# Side-chain variants of a minibinder against a YmaF family protein

The target was a YmaF family protein from a Clostridiaceae bacterium.

Target sequence: MHSHYYLGKTTIDDGHWHNYEGMTSCDPSDPHHTHHMDGKTSLDDGHVHDYHNQTGPAIYIGGKHYHMYCAITKAADGHVHKYEDSTDMYHDEYFKKCPPCNAQCK

Starting minibinder sequence: SGEYEFLLNVDPEKTLNWIYTRAVMKFRKSEEAAEEFVKEVAEDFGEEKIEELIEIAKEVIEETGDEEAKKILEIMLKEFEEKLNQ

Predicted starting complex, target first:
Amino acid sequence: MHSHYYLGKTTIDDGHWHNYEGMTSCDPSDPHHTHHMDGKTSLDDGHVHDYHNQTGPAIYIGGKHYHMYCAITKAADGHVHKYEDSTDMYHDEYFKKCPPCNAQCK
Amino acid sequence: SGEYEFLLNVDPEKTLNWIYTRAVMKFRKSEEAAEEFVKEVAEDFGEEKIEELIEIAKEVIEETGDEEAKKILEIMLKEFEEKLNQ
Repeated sequence: MHSHYYLGKTTIDDGHWHNYEGMTSCDPSDPHHTHHMDGKTSLDDGHVHDYHNQTGPAIYIGGKHYHMYCAITKAADGHVHKYEDSTDMYHDEYFKKCPPCNAQCK
Repeated sequence: SGEYEFLLNVDPEKTLNWIYTRAVMKFRKSEEAAEEFVKEVAEDFGEEKIEELIEIAKEVIEETGDEEAKKILEIMLKEFEEKLNQ
């Protein structure tokens, strides 16, 4: 069971963008596994957007892997944003700050 | 360019990992592609952010046993130090 940190910015829509960050769902490390992302964007232009999406399958580089995602936020303030980026490849190895799955990263 | 300014308010360790992950992807194409990407990202940072990233990168290089990661982090460190000396 593992998860990935993600961090990015949305497209510019309605004259602004939002940042988003979080941890994916915890899932087994099957060769073609995916994760789910759920959260709220940063507060910008007076609002946030909820987002919920599934990542693509694991993409491997050596003994490490990451996931791409491409999705659209829920509507807020009459518009949506798209977001497309990757998760990170490491969640604990280099920084030792995030506990295993289902724990809050501090 | 301003494309990477969203990272200014992100913890330095998370910022470093964000850059590292994408530098690894670029390195699959070439060392030059990784260097160009890291240079582009660093252009959006001020001296304080760069100094924080340098400090963490050096710590990770010293602690990791992953030789591929060391190579990428050393590329990143080189580009950060070049930005600091502009």

All structures and binding outcomes here were predicted computationally, not measured.

## Helix 1 and the N-terminal loop

Swapped into the starting design, Thr21 to Met sharply impaired predicted binding. On helix 1, the threonine had rested against target Asp88 and Met89 and hydrogen-bonded to the Met89 backbone. The variant could not be placed reliably on the target, perhaps because methionine is longer and has no hydroxyl. The starting design remained the parent.

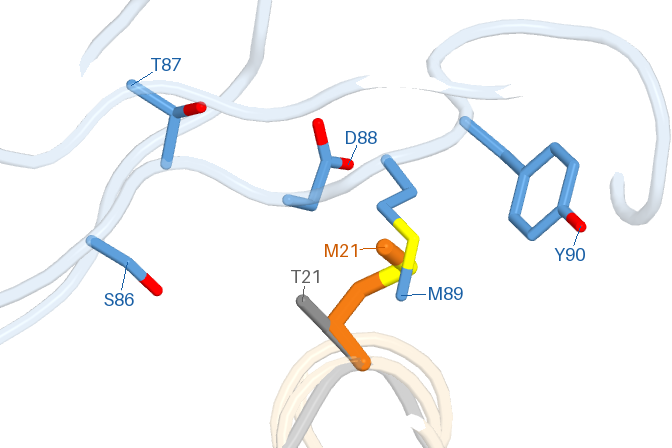
Thr21 to Met laid onto the parent's pose, with the old side chain gray, the new one orange and target Ser86 through Tyr90 blue. Here and below, any dashes link polar atoms that lie close in one sampled model; the description keeps to bonds found in a majority of the models.

I judged Glu3 to Gln neutral for predicted binding and did not keep it. Both residues hydrogen-bonded to target Lys9 through the backbone of the binder's N-terminal loop, which may be why removing the side chain's charge mattered little.

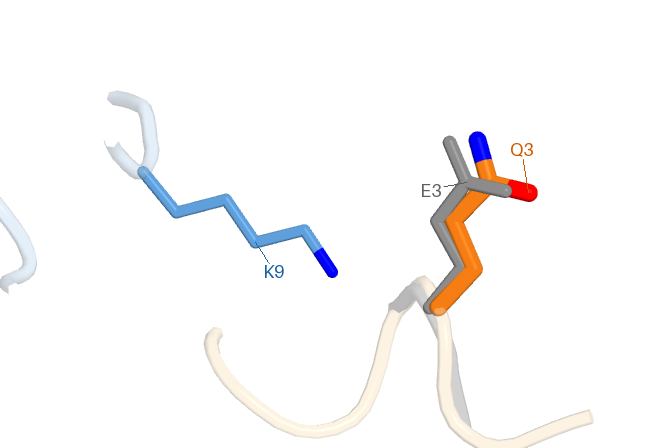
Glu3 to Gln, with target Lys9.

Carrying Val10 to Leu, the binder was predicted to be on a par with the parent. The longer loop residue still touched target Leu7 and also reached Tyr5. Other contacts came and went, and the lost salt bridge between binder Lys14 and target Glu21 may have helped offset the added packing. Val10 stayed.

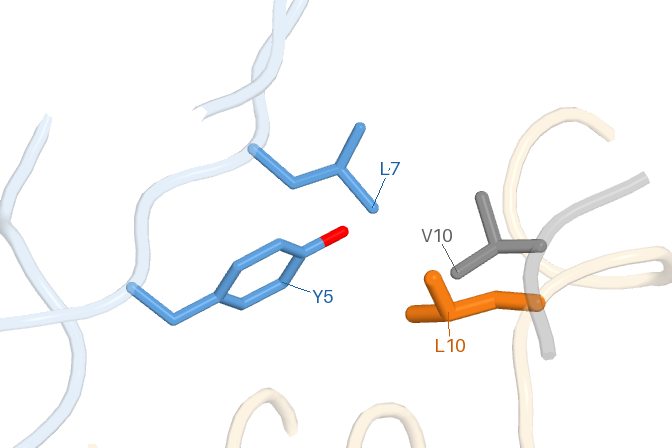
Val10 to Leu, with target Tyr5 and Leu7.

## Helix 1 against the target's strands

In the parent, Arg22 to Lys boosted modelled binding. Lysine preserved the salt bridge to target Asp85 and a hydrogen bond to Ser86, though not the bond to the Ser86 backbone. Its smaller charged group may fit this acidic site better, but no new contact explained the gain. This variant became the parent.

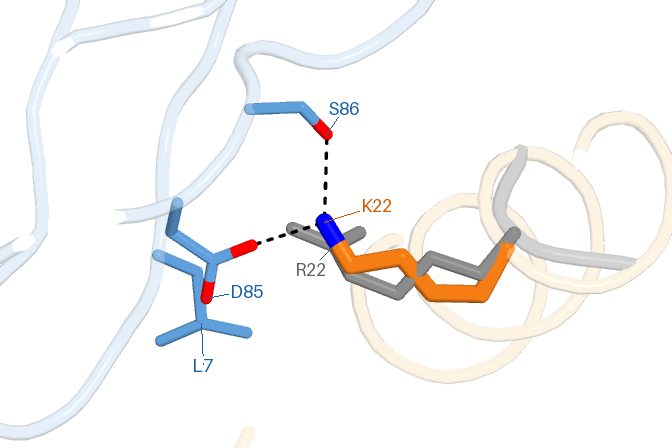
Arg22 to Lys, with target Leu7, Asp85 and Ser86.

I called Met25 to Ile a winner for predicted binding and carried it forward. Either side chain lay against target Tyr66, but with isoleucine, binder Tyr20 met target Met89, while binder Thr21 and Lys22 bonded to the backbones of target Met89 and Ser86, respectively. The branched, less flexible residue may have seated the helix more snugly.

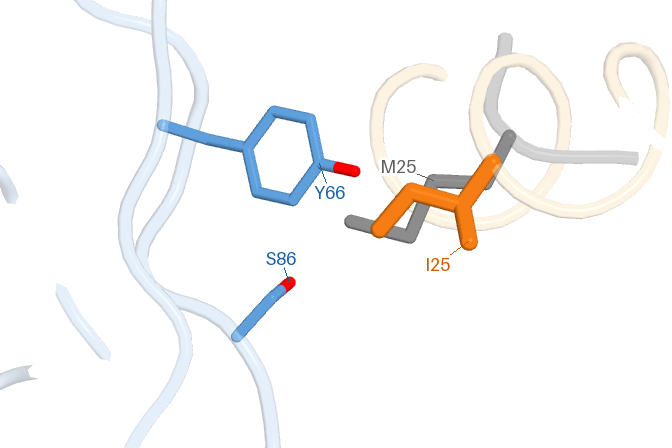
Met25 to Ile, with target Tyr66 and Ser86.

With Lys22 to Arg, a reversion, the binder was expected to be weaker than the parent. Arginine formed salt bridges to target Asp85 and now Asp88, but held Ser86 only by its backbone, and binder Tyr20 lost touch with target Met89. An added salt bridge evidently did not guarantee a better fit, and lysine stayed.

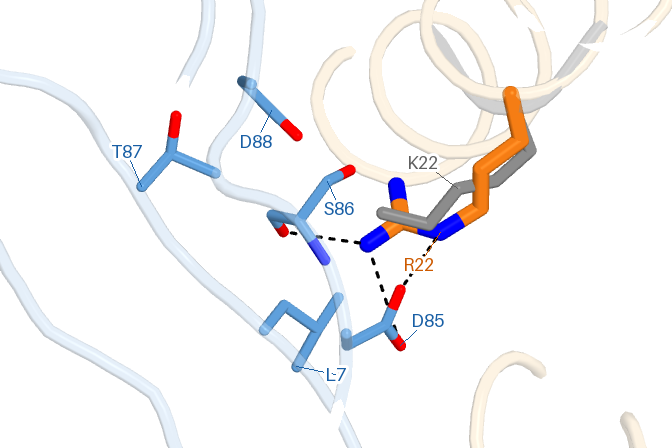
Lys22 to Arg, with target Leu7 and Asp85 through Asp88.

## Around the target's Asp88 to Phe95 loop

Introducing Ile56 to Phe left computed binding essentially unaltered. Neither residue at this helix 3 position made lasting contact with the target, so the ring apparently had little to offer the interface. The mutation was dropped.

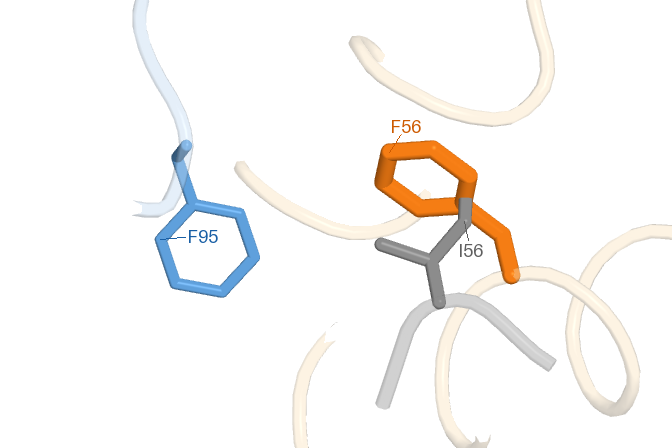
Ile56 to Phe, with target Phe95.

I marked Thr21 to Phe a loser for predicted binding and set it aside. The ring kept contact with target Asp88 and Met89 and reached Tyr94, but gave up the hydrogen bond to the Met89 backbone. Binder Asn17 and Tyr20 also lost packing against that loop, suggesting that the extra bulk disturbed its neighbours.

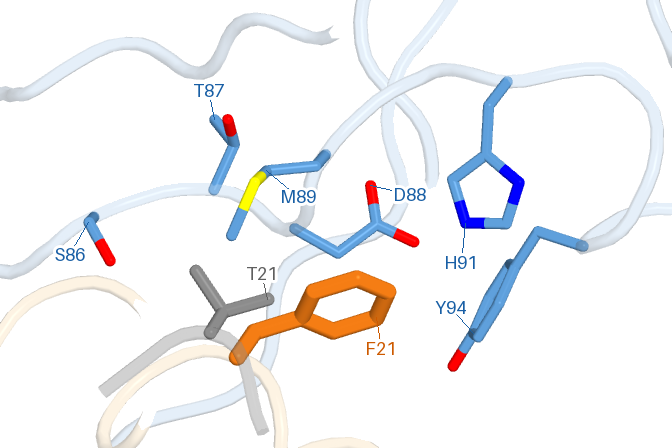
Thr21 to Phe, with target Ser86 through Met89, His91 and Tyr94.

Carrying Thr64 to Ile, the binder was predicted to be stronger than the parent. In the loop after helix 3, the parent's threonine had only grazed target Glu93, whereas isoleucine settled against Tyr94, whose ring plausibly suits a nonpolar partner. Binder Tyr20 also gained a hydrogen bond to target Lys64, although some packing elsewhere was lost. This variant became the parent.

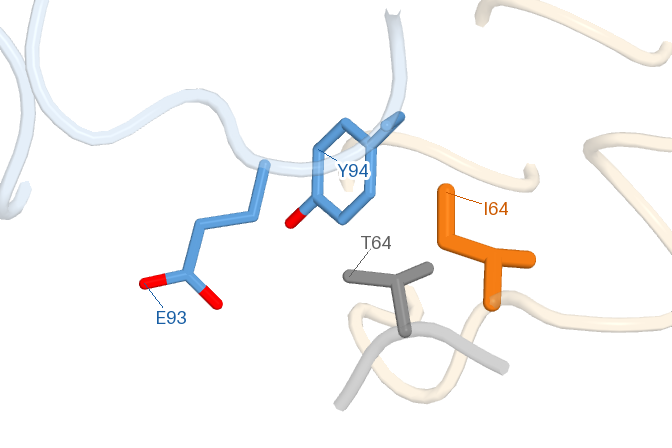
Thr64 to Ile, with target Glu93 and Tyr94.

Placed in this new parent, Thr21 to Ile impaired modelled binding and was discarded. Isoleucine stayed against target Asp88 but lost Met89, and binder Asn17 no longer hydrogen-bonded to target Asp88. Like methionine and phenylalanine, it is larger and less polar than threonine, which suggested a site suited to a small polar residue. Threonine's bond to the target backbone was unlikely to be the whole reason, since this parent lacked it too.

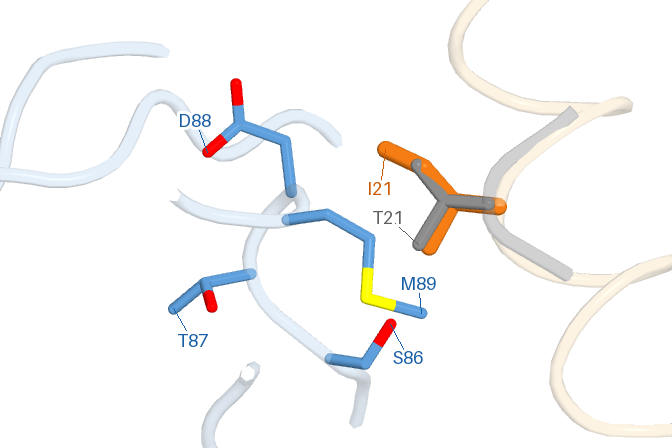
Thr21 to Ile, with target Ser86 through Met89.

I rated Asp66 to Ile a heavy loser for predicted binding and kept the aspartate. From its binder loop, Asp66 had formed a salt bridge with target Lys64 and had both touched and hydrogen-bonded to Tyr94. Isoleucine, with neither a charge nor a side-chain acceptor, held no persistent contact, and the binder shifted on the target. The carboxylate probably served as an anchor.

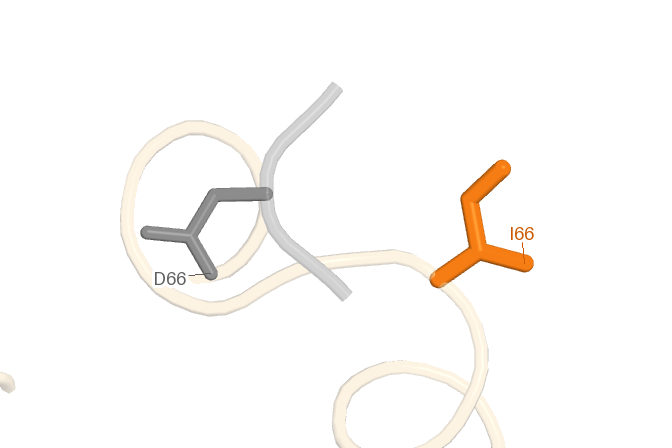
Asp66 to Ile, with the parent laid onto the variant's pose and no target residue near enough to draw.

With Tyr20 to Leu, the binder was computed to be weaker than the parent, which was retained. On helix 1, tyrosine had leaned on target Phe95 and hydrogen-bonded to target Lys64. Leucine met target Tyr90 instead, and binder Asp66 lost its salt bridge to that lysine. The tyrosine hydroxyl may help hold the lysine within the aspartate's reach.

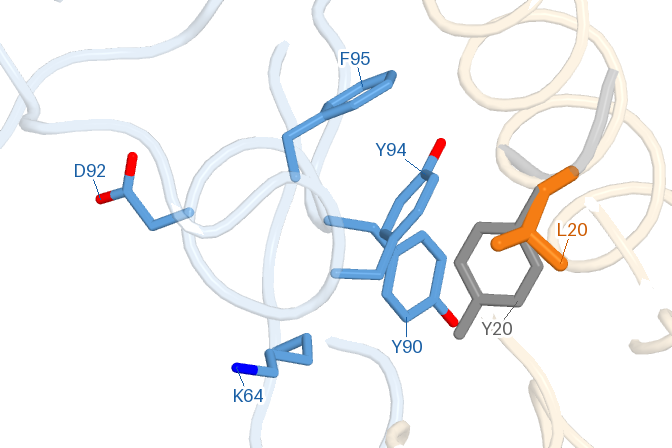
Tyr20 to Leu, with target Lys64, Tyr90, Asp92, Tyr94 and Phe95.

Swapped into the parent, Leu16 to Phe greatly reduced predicted binding and was not kept. Leucine had packed from helix 1 against target Phe95, but phenylalanine found no stable partner on the target. Hydrogen bonds from binder Asn17 and Tyr20 to target Asp88 and Lys64 also disappeared. The rigid ring may have been too broad for the space.

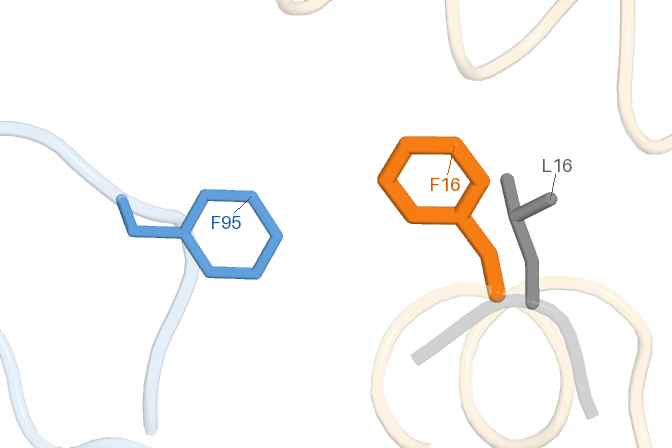
Leu16 to Phe, with target Phe95.

## The flanks of the interface

I called binder Leu7 to Tyr a loser for modelled binding by a wide margin, and kept leucine. This loop residue had only brushed the target's own Leu7, and tyrosine scarcely reached target Glu21, so its direct contacts explained little. However, the binder moved, its Glu3 losing the bond to target Lys9 and its Phe6 coming away from target Gly8 and Lys9. Leucine may help shape the loop that presents those residues.

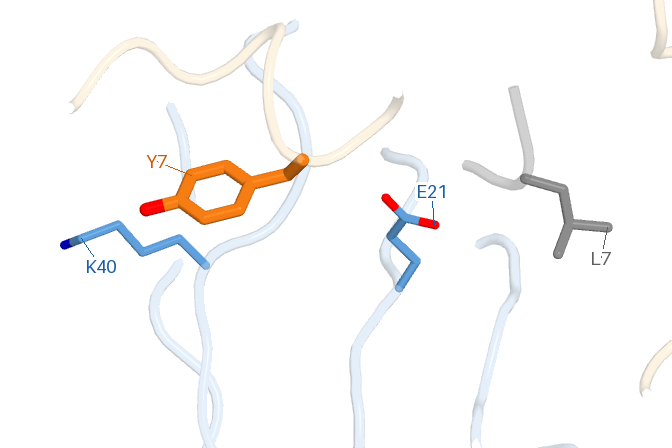
Binder Leu7 to Tyr, with target Glu21 and Lys40 and the parent laid onto the variant's pose.

Carrying Arg28 to Val, the binder was expected to hold the target more weakly than the parent did. Arginine had extended from helix 1 to lie against target Ile61, which valine hardly touched. Reach probably mattered, since arginine's long carbon stem can supply nonpolar packing. Arg28 stayed.

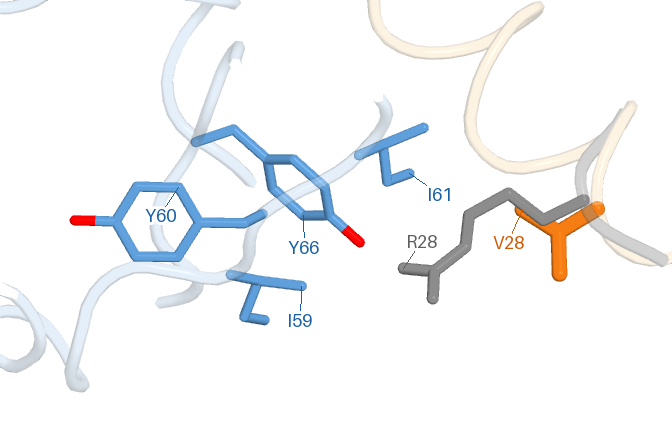
Arg28 to Val, with target Ile59, Tyr60, Ile61 and Tyr66.

In the parent, Ala69 to Gln severely impaired predicted binding and was rejected. The alanine methyl on helix 4 had sat against target Tyr94, whereas glutamine lay against target Lys64. A longer, polar side chain probably could not fit so close to the tyrosine ring.

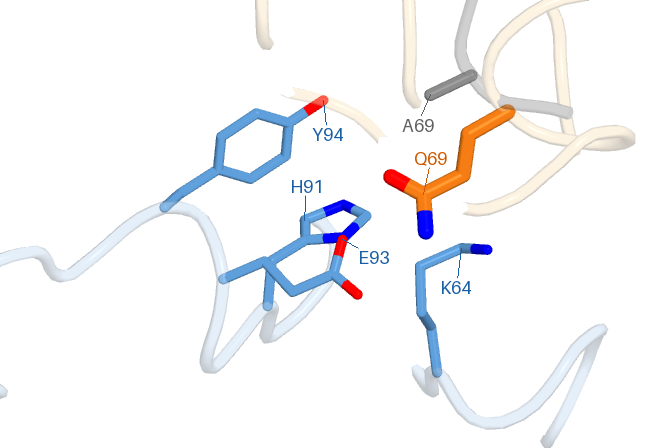
Ala69 to Gln, with target Lys64, His91, Glu93 and Tyr94.

## The whole interface

The best design combined Arg22 to Lys, Met25 to Ile and Thr64 to Ile. It was predicted to bind far better than the starting design, with a confidently modelled interface.

Final sequence: SGEYEFLLNVDPEKTLNWIYTKAVIKFRKSEEAAEEFVKEVAEDFGEEKIEELIEIAKEVIEEIGDEEAKKILEIMLKEFEEKLNQ

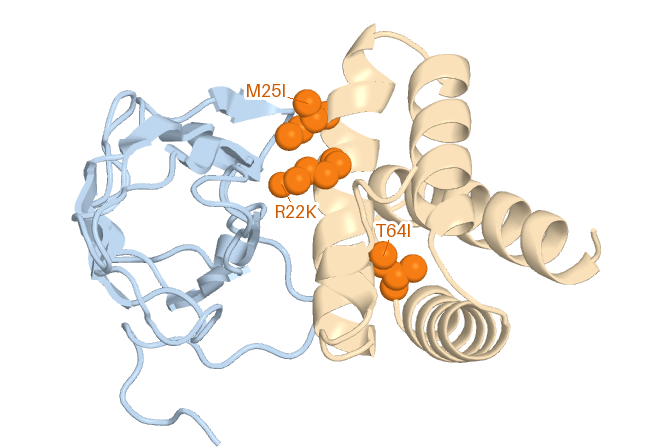
The final complex, with the target pale blue, the binder pale orange and the side chains that differ from the start as orange spheres.

Helix 1 carried much of the modelled interface. There the predictions favored Leu16 against target Phe95, a hydroxyl-bearing ring at Tyr20 for target Phe95 and Lys64, and small, polar Thr21 beside target Asp88 and Met89. Further along, they favored Lys22 over arginine at target Asp85, branched Ile25 on target Tyr66, and long Arg28 reaching target Ile61. Binder Phe6, Lys14, Asn17 and Trp18 also made contacts but were never varied.

Around target Tyr94, the predictions favored a binder with nonpolar Ile64, small Ala69 and acidic Asp66, which also paired with target Lys64. They argued against enlarging binder positions 7, 16, 21 or 69, shortening position 28, or replacing the polar groups at 20 and 66 with hydrocarbon. Extra nonpolar bulk was favored at binder position 64, but brought no predicted benefit at 10 or 56.